Interviewer: The target is a DUF4332 domain-containing protein from Cyanobacteriota: MQGKSWPINKLPRLDETTRSRLESLGIQTTEDLLKKGQTAAGKSAIAHHLQQKPQQINKWLIMADLARVESVGCDYCGLLLHGGIASIEQLSQMHPQKLHRQILKLQVSLFKRKDYCPPVETVQKWIQEAKQLIINN

The starting nanobody is: EVQLVESGGGQVETGGSLRLSCQASGSTSNIIAMAWFRQRPGKEREFVATIIPDLGTITYGSSVKGRFTISRDNAKSTVYLQMNSLKPEDTAVYYCYARRGVTASWGQGTQVTVSS

The two are predicted to dock like this:
């Protein structure tokens, strides 16, 4: 599996109890989560073990996939998910200035008008890195 | 394993409409998002529309926003693309896409040809 792997506790809204339970399943990284969540059985086992709805597992799987893009990482994967970005394939085909504008609106909506929106150059880097990860498959 | 089969392609005049369907079969319970992509002649495959069922979120490519609508059948693992106000630049092979963990599944594609 190509792309960046992160300690599982870096994923948004993943508390210490959830991390500990994931570790008992052998899931210590975002890569481990993606591998286990590849199958319906694996995803069900995660949901059952965590006592979480399948919907929450799906959110973490999308975020773990997006975080494979290094400049997105765990810092921006949640923002992209809430912006409707579901895959690195989709990210790689977004228009940088339009995505940047979308993220600005989302930052205002979620976090009340803060100046933490990344510059358009960072968004362009996300898209370029996503294209590299797709690598002529 | 998930198999995706597109249908509904064909030839249509500028300004016309088509509706594409994508039927998913197999282990569909591990699909976390579905989408349409297209490949225009001589171009790379490009994003058209996506739906994330768990979030209810729909996103469109800028060239199709306002003209195309993605939707999903509640009772079936089927996704649709309603294409209105078609233009010659919409001529492409349209591909259904499903995301499962890190794995992408693609359909075989269906040809859409928009004549002047």
């Amino acid at each position: 599996m190509q792309g960046k792997s992160w300690p599982i506790n870096k994923l948004p809204r993943l508390d210490e109890t959830t991390r500990s339970r994931l570790e008992s399943l052998g899931i210590q990284t975002t890569e481990d989560l993606l591998k286990k969540g590849q199958t319906a059985a694996g995803k069900s086992a995660i949901a059952h073990h965590l006592q979480q709805k399948p919907q929450q597992i799906n959110k973490w799987l999308i975020m773990a996939d997006l975080a494979r893009v290094e400049s997105v990482g765990c810092d921006y994967c949640g923002l992209l998910l809430h912006g409707g970005i579901a895959s690195i394939e989709q990210l790689s085909q977004m228009h940088p200035q339009k995505l940047h504008r979308q993220i600005l609106k989302l930052q205002v909506s979620l976090f009340k008008r803060k100046d933490y929106c990344p510059p358009v150059e960072t968004v362009q880097k996300w898209i370029q890195e996503a294209k590299q990860l797709i690598i002529n498959n | 394993e998930v198999q995706l089969v597109e249908s509904g392609g064909g030839q249509v005049e500028t300004g016309g409409s088509l509706r594409l369907s994508c039927q998913a079969s197999g282990s569909t319970s591990n699909i976390i998002a579905m989408a349409w992509f297209r490949q225009r002649p001589g171009k790379e495959r490009e994003f058209v529309a996506t739906i994330i069922p768990d979030l209810g979120t729909i996103t469109y490519g800028s060239s199709v926003k306002g003209r195309f609508t993605i939707s999903r059948d509640n009772a079936k693992s089927t996704v649709y693309l309603q294409m209105n106000s078609l233009k010659p630049e919409d001529t492409a092979v349209y591909y259904c896409y499903a995301r499962r963990g890190v794995t992408a599944s693609w359909g075989q594609g269906t040809q859409v040809t928009v004549s002047s």

Designer: All structures and changes in binding here are computer predictions, not measurements.

Interviewer: Numbering each chain sequentially, what does the binder substitution L55A do in CDR2?

Designer: It ranks worse. Leucine rests against target K59 and L81, whereas alanine only grazes K59. The methyl group is probably too short to cover that patch.

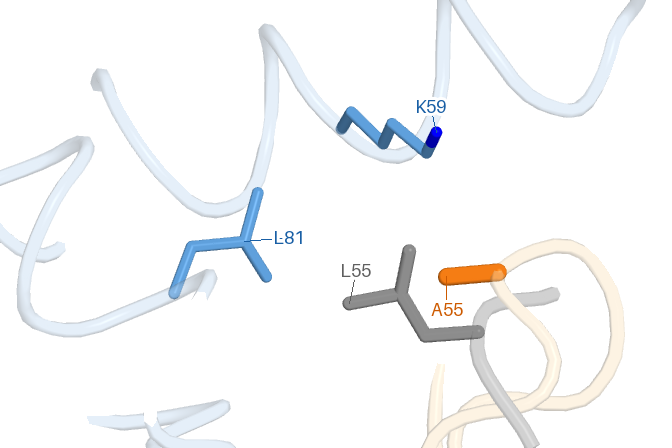
L55A near target K59 and L81, with the old side chain gray, the new one orange and target residues blue. Dashes in these pictures mark polar contacts in a single prediction; a bond that most other predictions lack is treated as absent in the text.

Interviewer: What about Y97L, in CDR3?

Designer: That also ranks worse. Tyrosine lies against target S87 and E89 and hydrogen-bonds to both. Leucine still touches E89 but has no hydroxyl for those bonds, which may explain the drop.

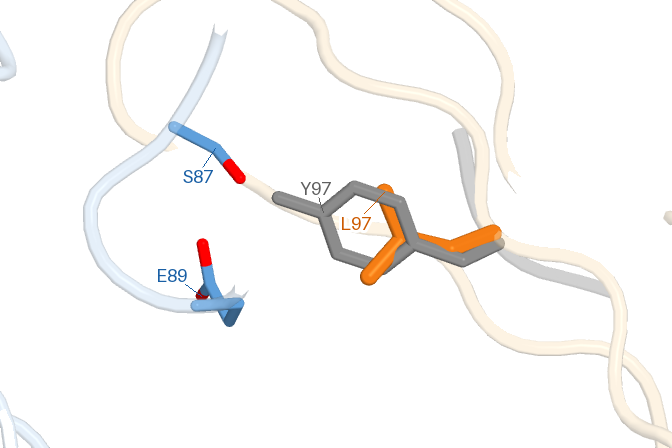
Y97L with target S87 and E89.

Interviewer: And R100H, in the same loop?

Designer: The ranking hardly moves. Arginine only brushes target Q38 and histidine makes no lasting contact, so there seems little to lose. The starting design remains the template.

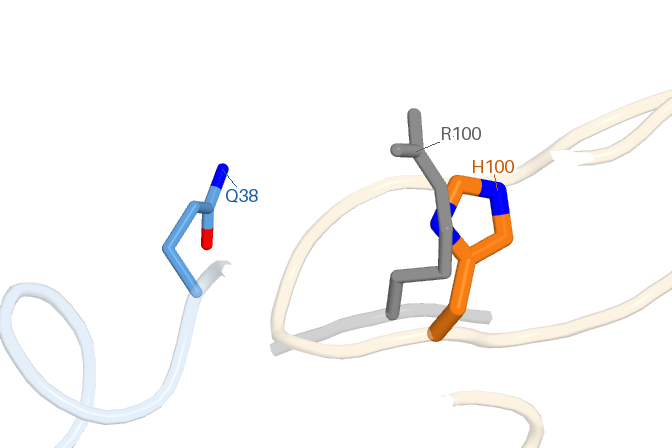
R100H with target Q38.

Interviewer: How does I52L fare in CDR2?

Designer: It ranks worse. Isoleucine meets target G84 and A86; leucine keeps A86 but trades G84 for I62. Binder T50, D54 and L55 also lose packing, suggesting that the different branching unsettles the loop.

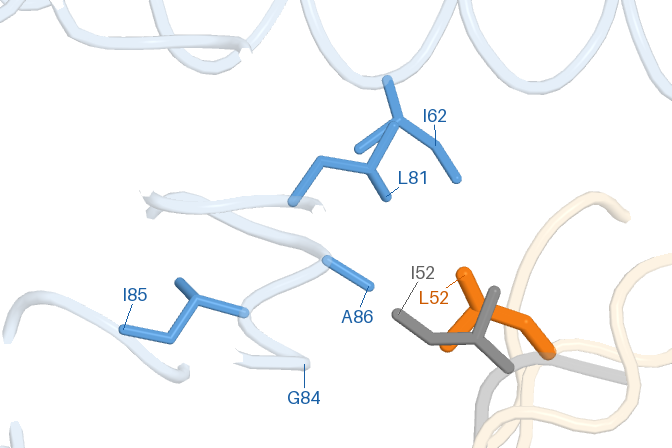
I52L among target I62, G84 and A86.

Interviewer: What happens with I31L+V102A, in CDR1 and CDR3?

Designer: The pair ranks about level with the template. Either residue at 31 just skims target K43. Alanine at 102 keeps target M1 and gains L34, but loses R68 and the backbone hydrogen bond to Q38. Binder R99 exchanges its salt bridge to target E89 for hydrogen bonds to the target backbone, so gains and losses may cancel.

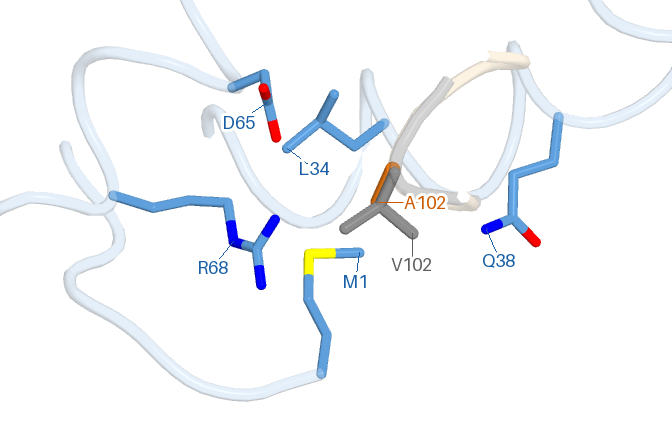
V102A with target M1, L34, Q38 and R68.

Interviewer: What does R99M do in CDR3?

Designer: It ranks far worse, and the complex can no longer be modelled reliably. Arginine forms salt bridges with target D65 and E89, despite the like charge of target R68 nearby. Methionine is long but neutral, so the charge is probably what counts.

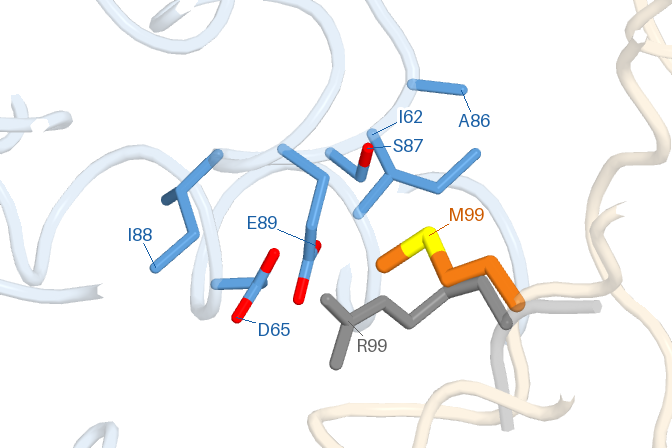
R99M near target D65 and E89.

Interviewer: Back in CDR2, what about L55F?

Designer: Phenylalanine ranks worse. Like leucine, it touches target K59 and L81, but binder I52 loses contact with target G84. The ring may fit only at its neighbor's expense.

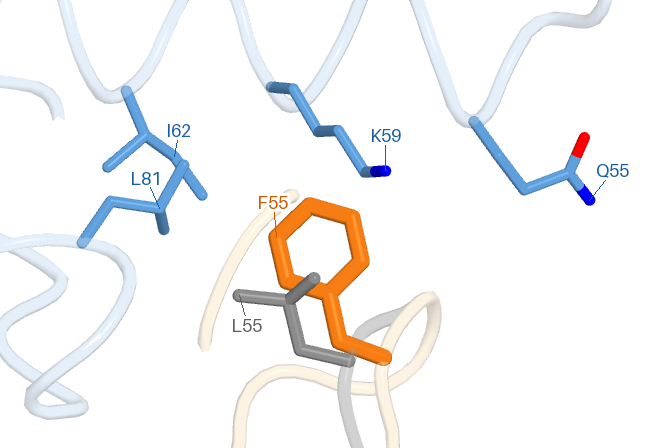
L55F with target K59 and L81.

Interviewer: And R100K?

Designer: There is no real change in rank. Lysine, like arginine, makes only glancing contact with target Q38, consistent with a tolerant position.

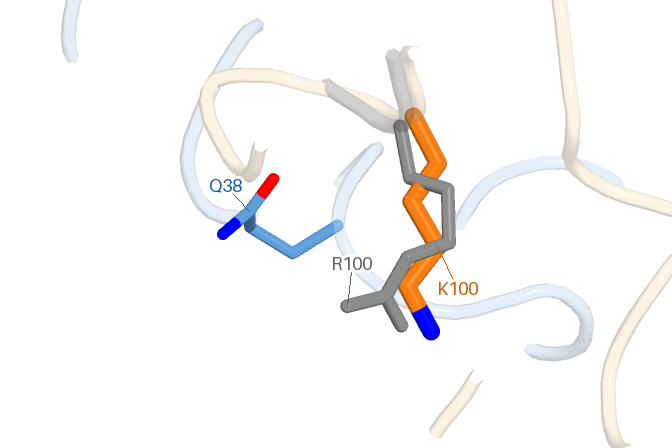
R100K with target Q38.

Interviewer: How does T59I come out, in CDR2?

Designer: It ranks far worse, with no trustworthy binding arrangement. Threonine hydrogen-bonds to the backbone of target G84. Isoleucine branches similarly but is bulkier and lacks the hydroxyl, so that small polar link appears important.

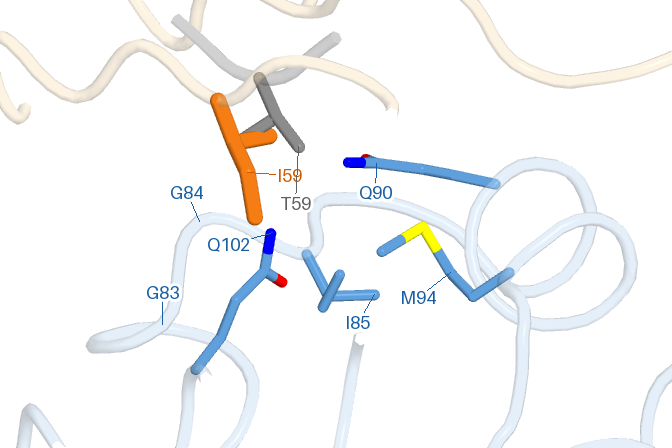
T59I near target G84 and Q90.

Interviewer: What about L55E?

Designer: Glutamate ranks worse. It touches target K59 without forming a salt bridge, and loses L81. Taken with alanine and phenylalanine, this suggests the site prefers a medium-sized hydrophobic side chain.

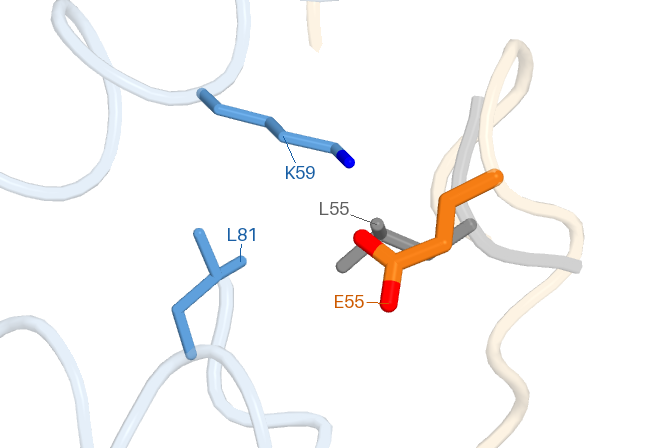
L55E with target K59 and L81.

Interviewer: And S29E, in CDR1?

Designer: It ranks much the same. The backbone hydrogen bond to target K43 gives way to contact with A40, perhaps an even trade. The template is still the starting design.

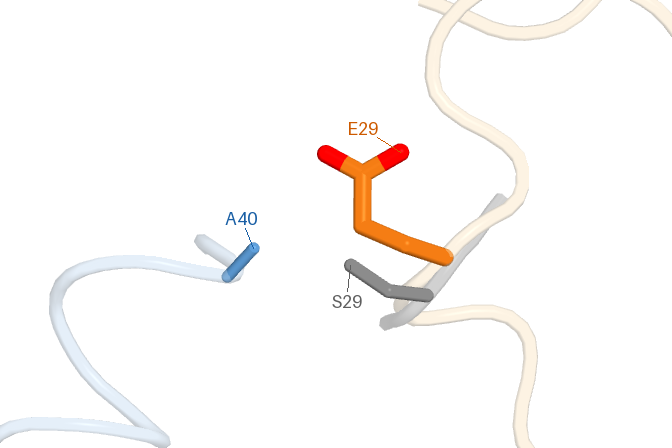
S29E with target A40.

Interviewer: What comes of R100Q+V102I in CDR3?

Designer: This pair ranks better and becomes the template. Glutamine, like arginine, only grazes target Q38. Isoleucine keeps target M1 and reaches L34, though the R68 contact and the backbone bond to Q38 drop out. A larger hydrophobic group may suit that spot, but alanine reaches L34 too, so the contacts don't settle the cause, and neither substitution is tested alone.

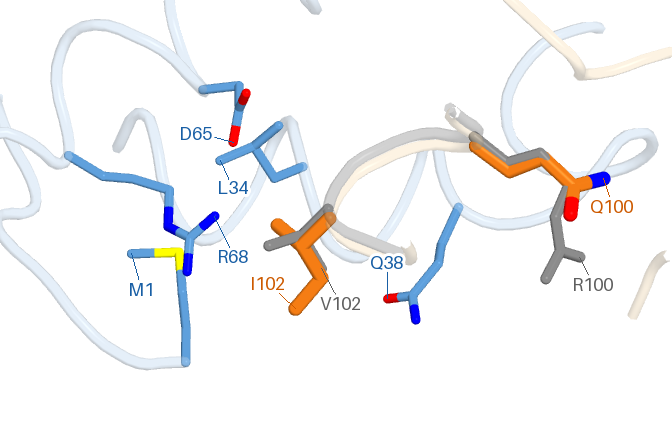
R100Q+V102I with target M1, L34, Q38 and R68.

Interviewer: On that template, what does I32Y+A33V do in CDR1?

Designer: It ranks better, and both substitutions carry forward. Tyrosine lies against target N58, L61 and I62, as isoleucine does. Valine settles against target I62 and A86, where alanine only skims A86. Fuller packing may outweigh some lost contacts elsewhere, including binder T50's hydrogen bond to target Q90, but the credit belongs to the pair.

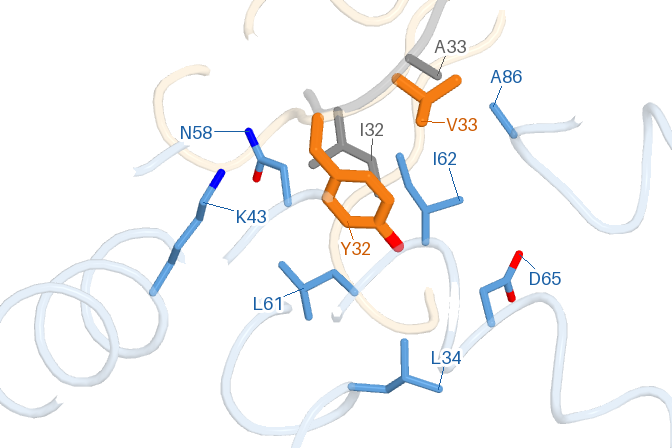
I32Y+A33V among target N58, L61, I62 and A86.

Interviewer: And Y32F+T57K, in CDR1 and CDR2?

Designer: That round ranks far worse. Phenylalanine keeps tyrosine's contacts. Threonine at 57 just brushes target G84, whereas lysine reaches H82 and hydrogen-bonds to its backbone. Binder framework residue R45 loses a backbone bond to target Q93. These changes don't readily explain so large a fall, and either substitution could be responsible.

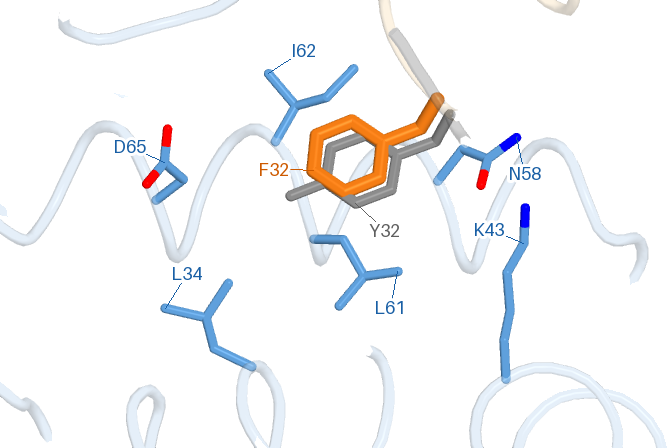
Y32F with target N58, L61 and I62.

Interviewer: What about N30T+G101E, in CDR1 and CDR3?

Designer: Together they rank far worse, leaving the binder's placement uncertain. Asparagine hydrogen-bonds to the backbone of target Q38 and touches T39, A40 and K43, while glycine sits lightly by target L34, G37 and Q38. Threonine may be too short, or glutamate may crowd the site; this round cannot separate them.

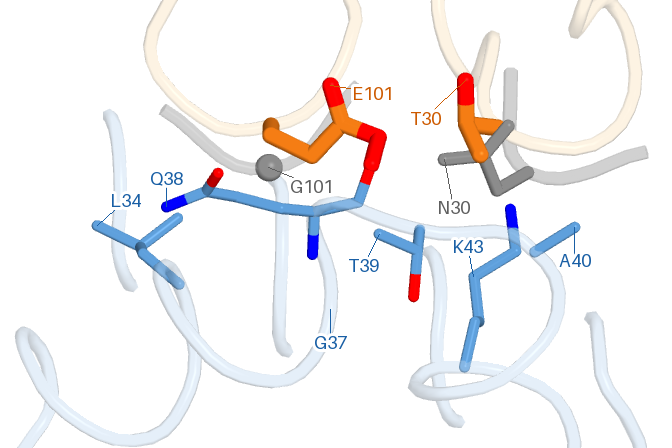
N30T+G101E near target G37, Q38, T39 and A40.

Interviewer: And N30R by itself?

Designer: It ranks far worse. Arginine keeps the bond to target Q38 and the contacts with T39 and A40, but loses K43. Repulsion from that lysine or excess bulk could contribute, though the contacts alone don't account for the size of the drop.

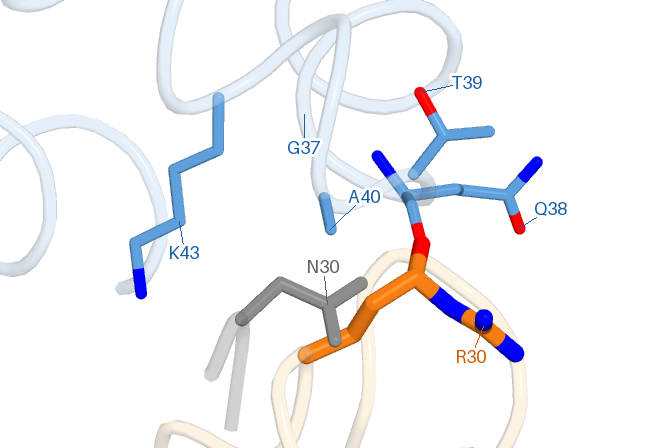
N30R with target Q38, T39, A40 and K43.

Interviewer: What does P53I do in CDR2?

Designer: It ranks far better and becomes the template. Proline makes no lasting target contact, while the backbone of isoleucine hydrogen-bonds to target N58. Binder D54 also gains contact with target P54, and binder T59 with target G84. Proline lacks an amide hydrogen and restricts the backbone, so its removal may matter more than isoleucine's side chain.

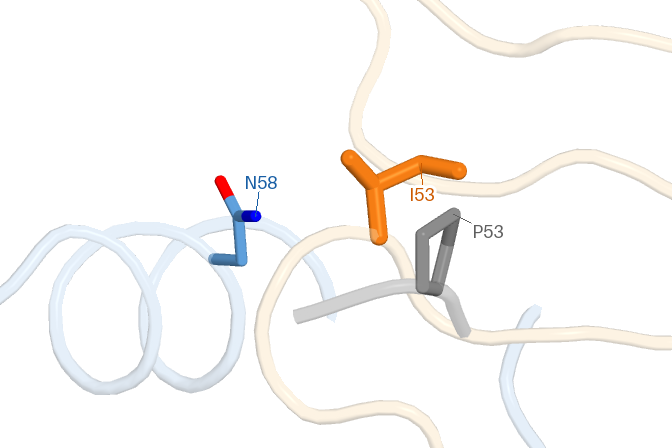
P53I with target N58.

Interviewer: Which design is best overall?

Designer: The one carrying I32Y+A33V+P53I+R100Q+V102I. It ranks far better than the start, and its predicted interface is confident. Its sequence is: EVQLVESGGGQVETGGSLRLSCQASGSTSNIYVMAWFRQRPGKEREFVATIIIDLGTITYGSSVKGRFTISRDNAKSTVYLQMNSLKPEDTAVYYCYARQGITASWGQGTQVTVSS

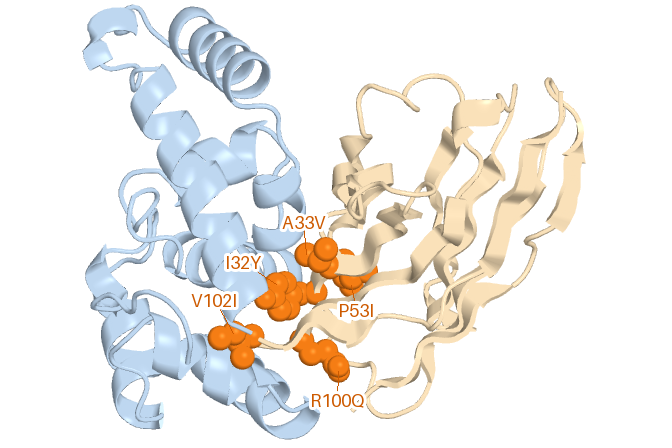
The final complex, with the target pale blue, the binder pale orange and side chains that differ from the start as orange spheres.

Interviewer: So what does this target want from a binder?

Designer: The predictions favor specific polar anchors: binder R99 between target D65 and E89, binder T59 bonded to the backbone of target G84, binder Y97 against target S87 and E89, and binder N30 by the backbone of target G37 and Q38.

Around those, they favor well-fitted packing. Binder Y32, V33 and I52 gather around target I62, binder L55 lies along target K59, and binder I102 meets target M1, regaining its R68 and Q38 contacts in the final model. The preferences for Y32, V33 and I102 rest on paired substitutions. Binder position 53 does better with isoleucine, whose backbone bonds to target N58, while 29 and 100 appear tolerant.

In the binder, the predictions argue against removing the charge at 99, replacing 59 or 97 with aliphatic residues, putting arginine at 30 or leucine at 52, and making 55 smaller, aromatic or acidic. Y32F+T57K and N30T+G101E are also combinations to avoid.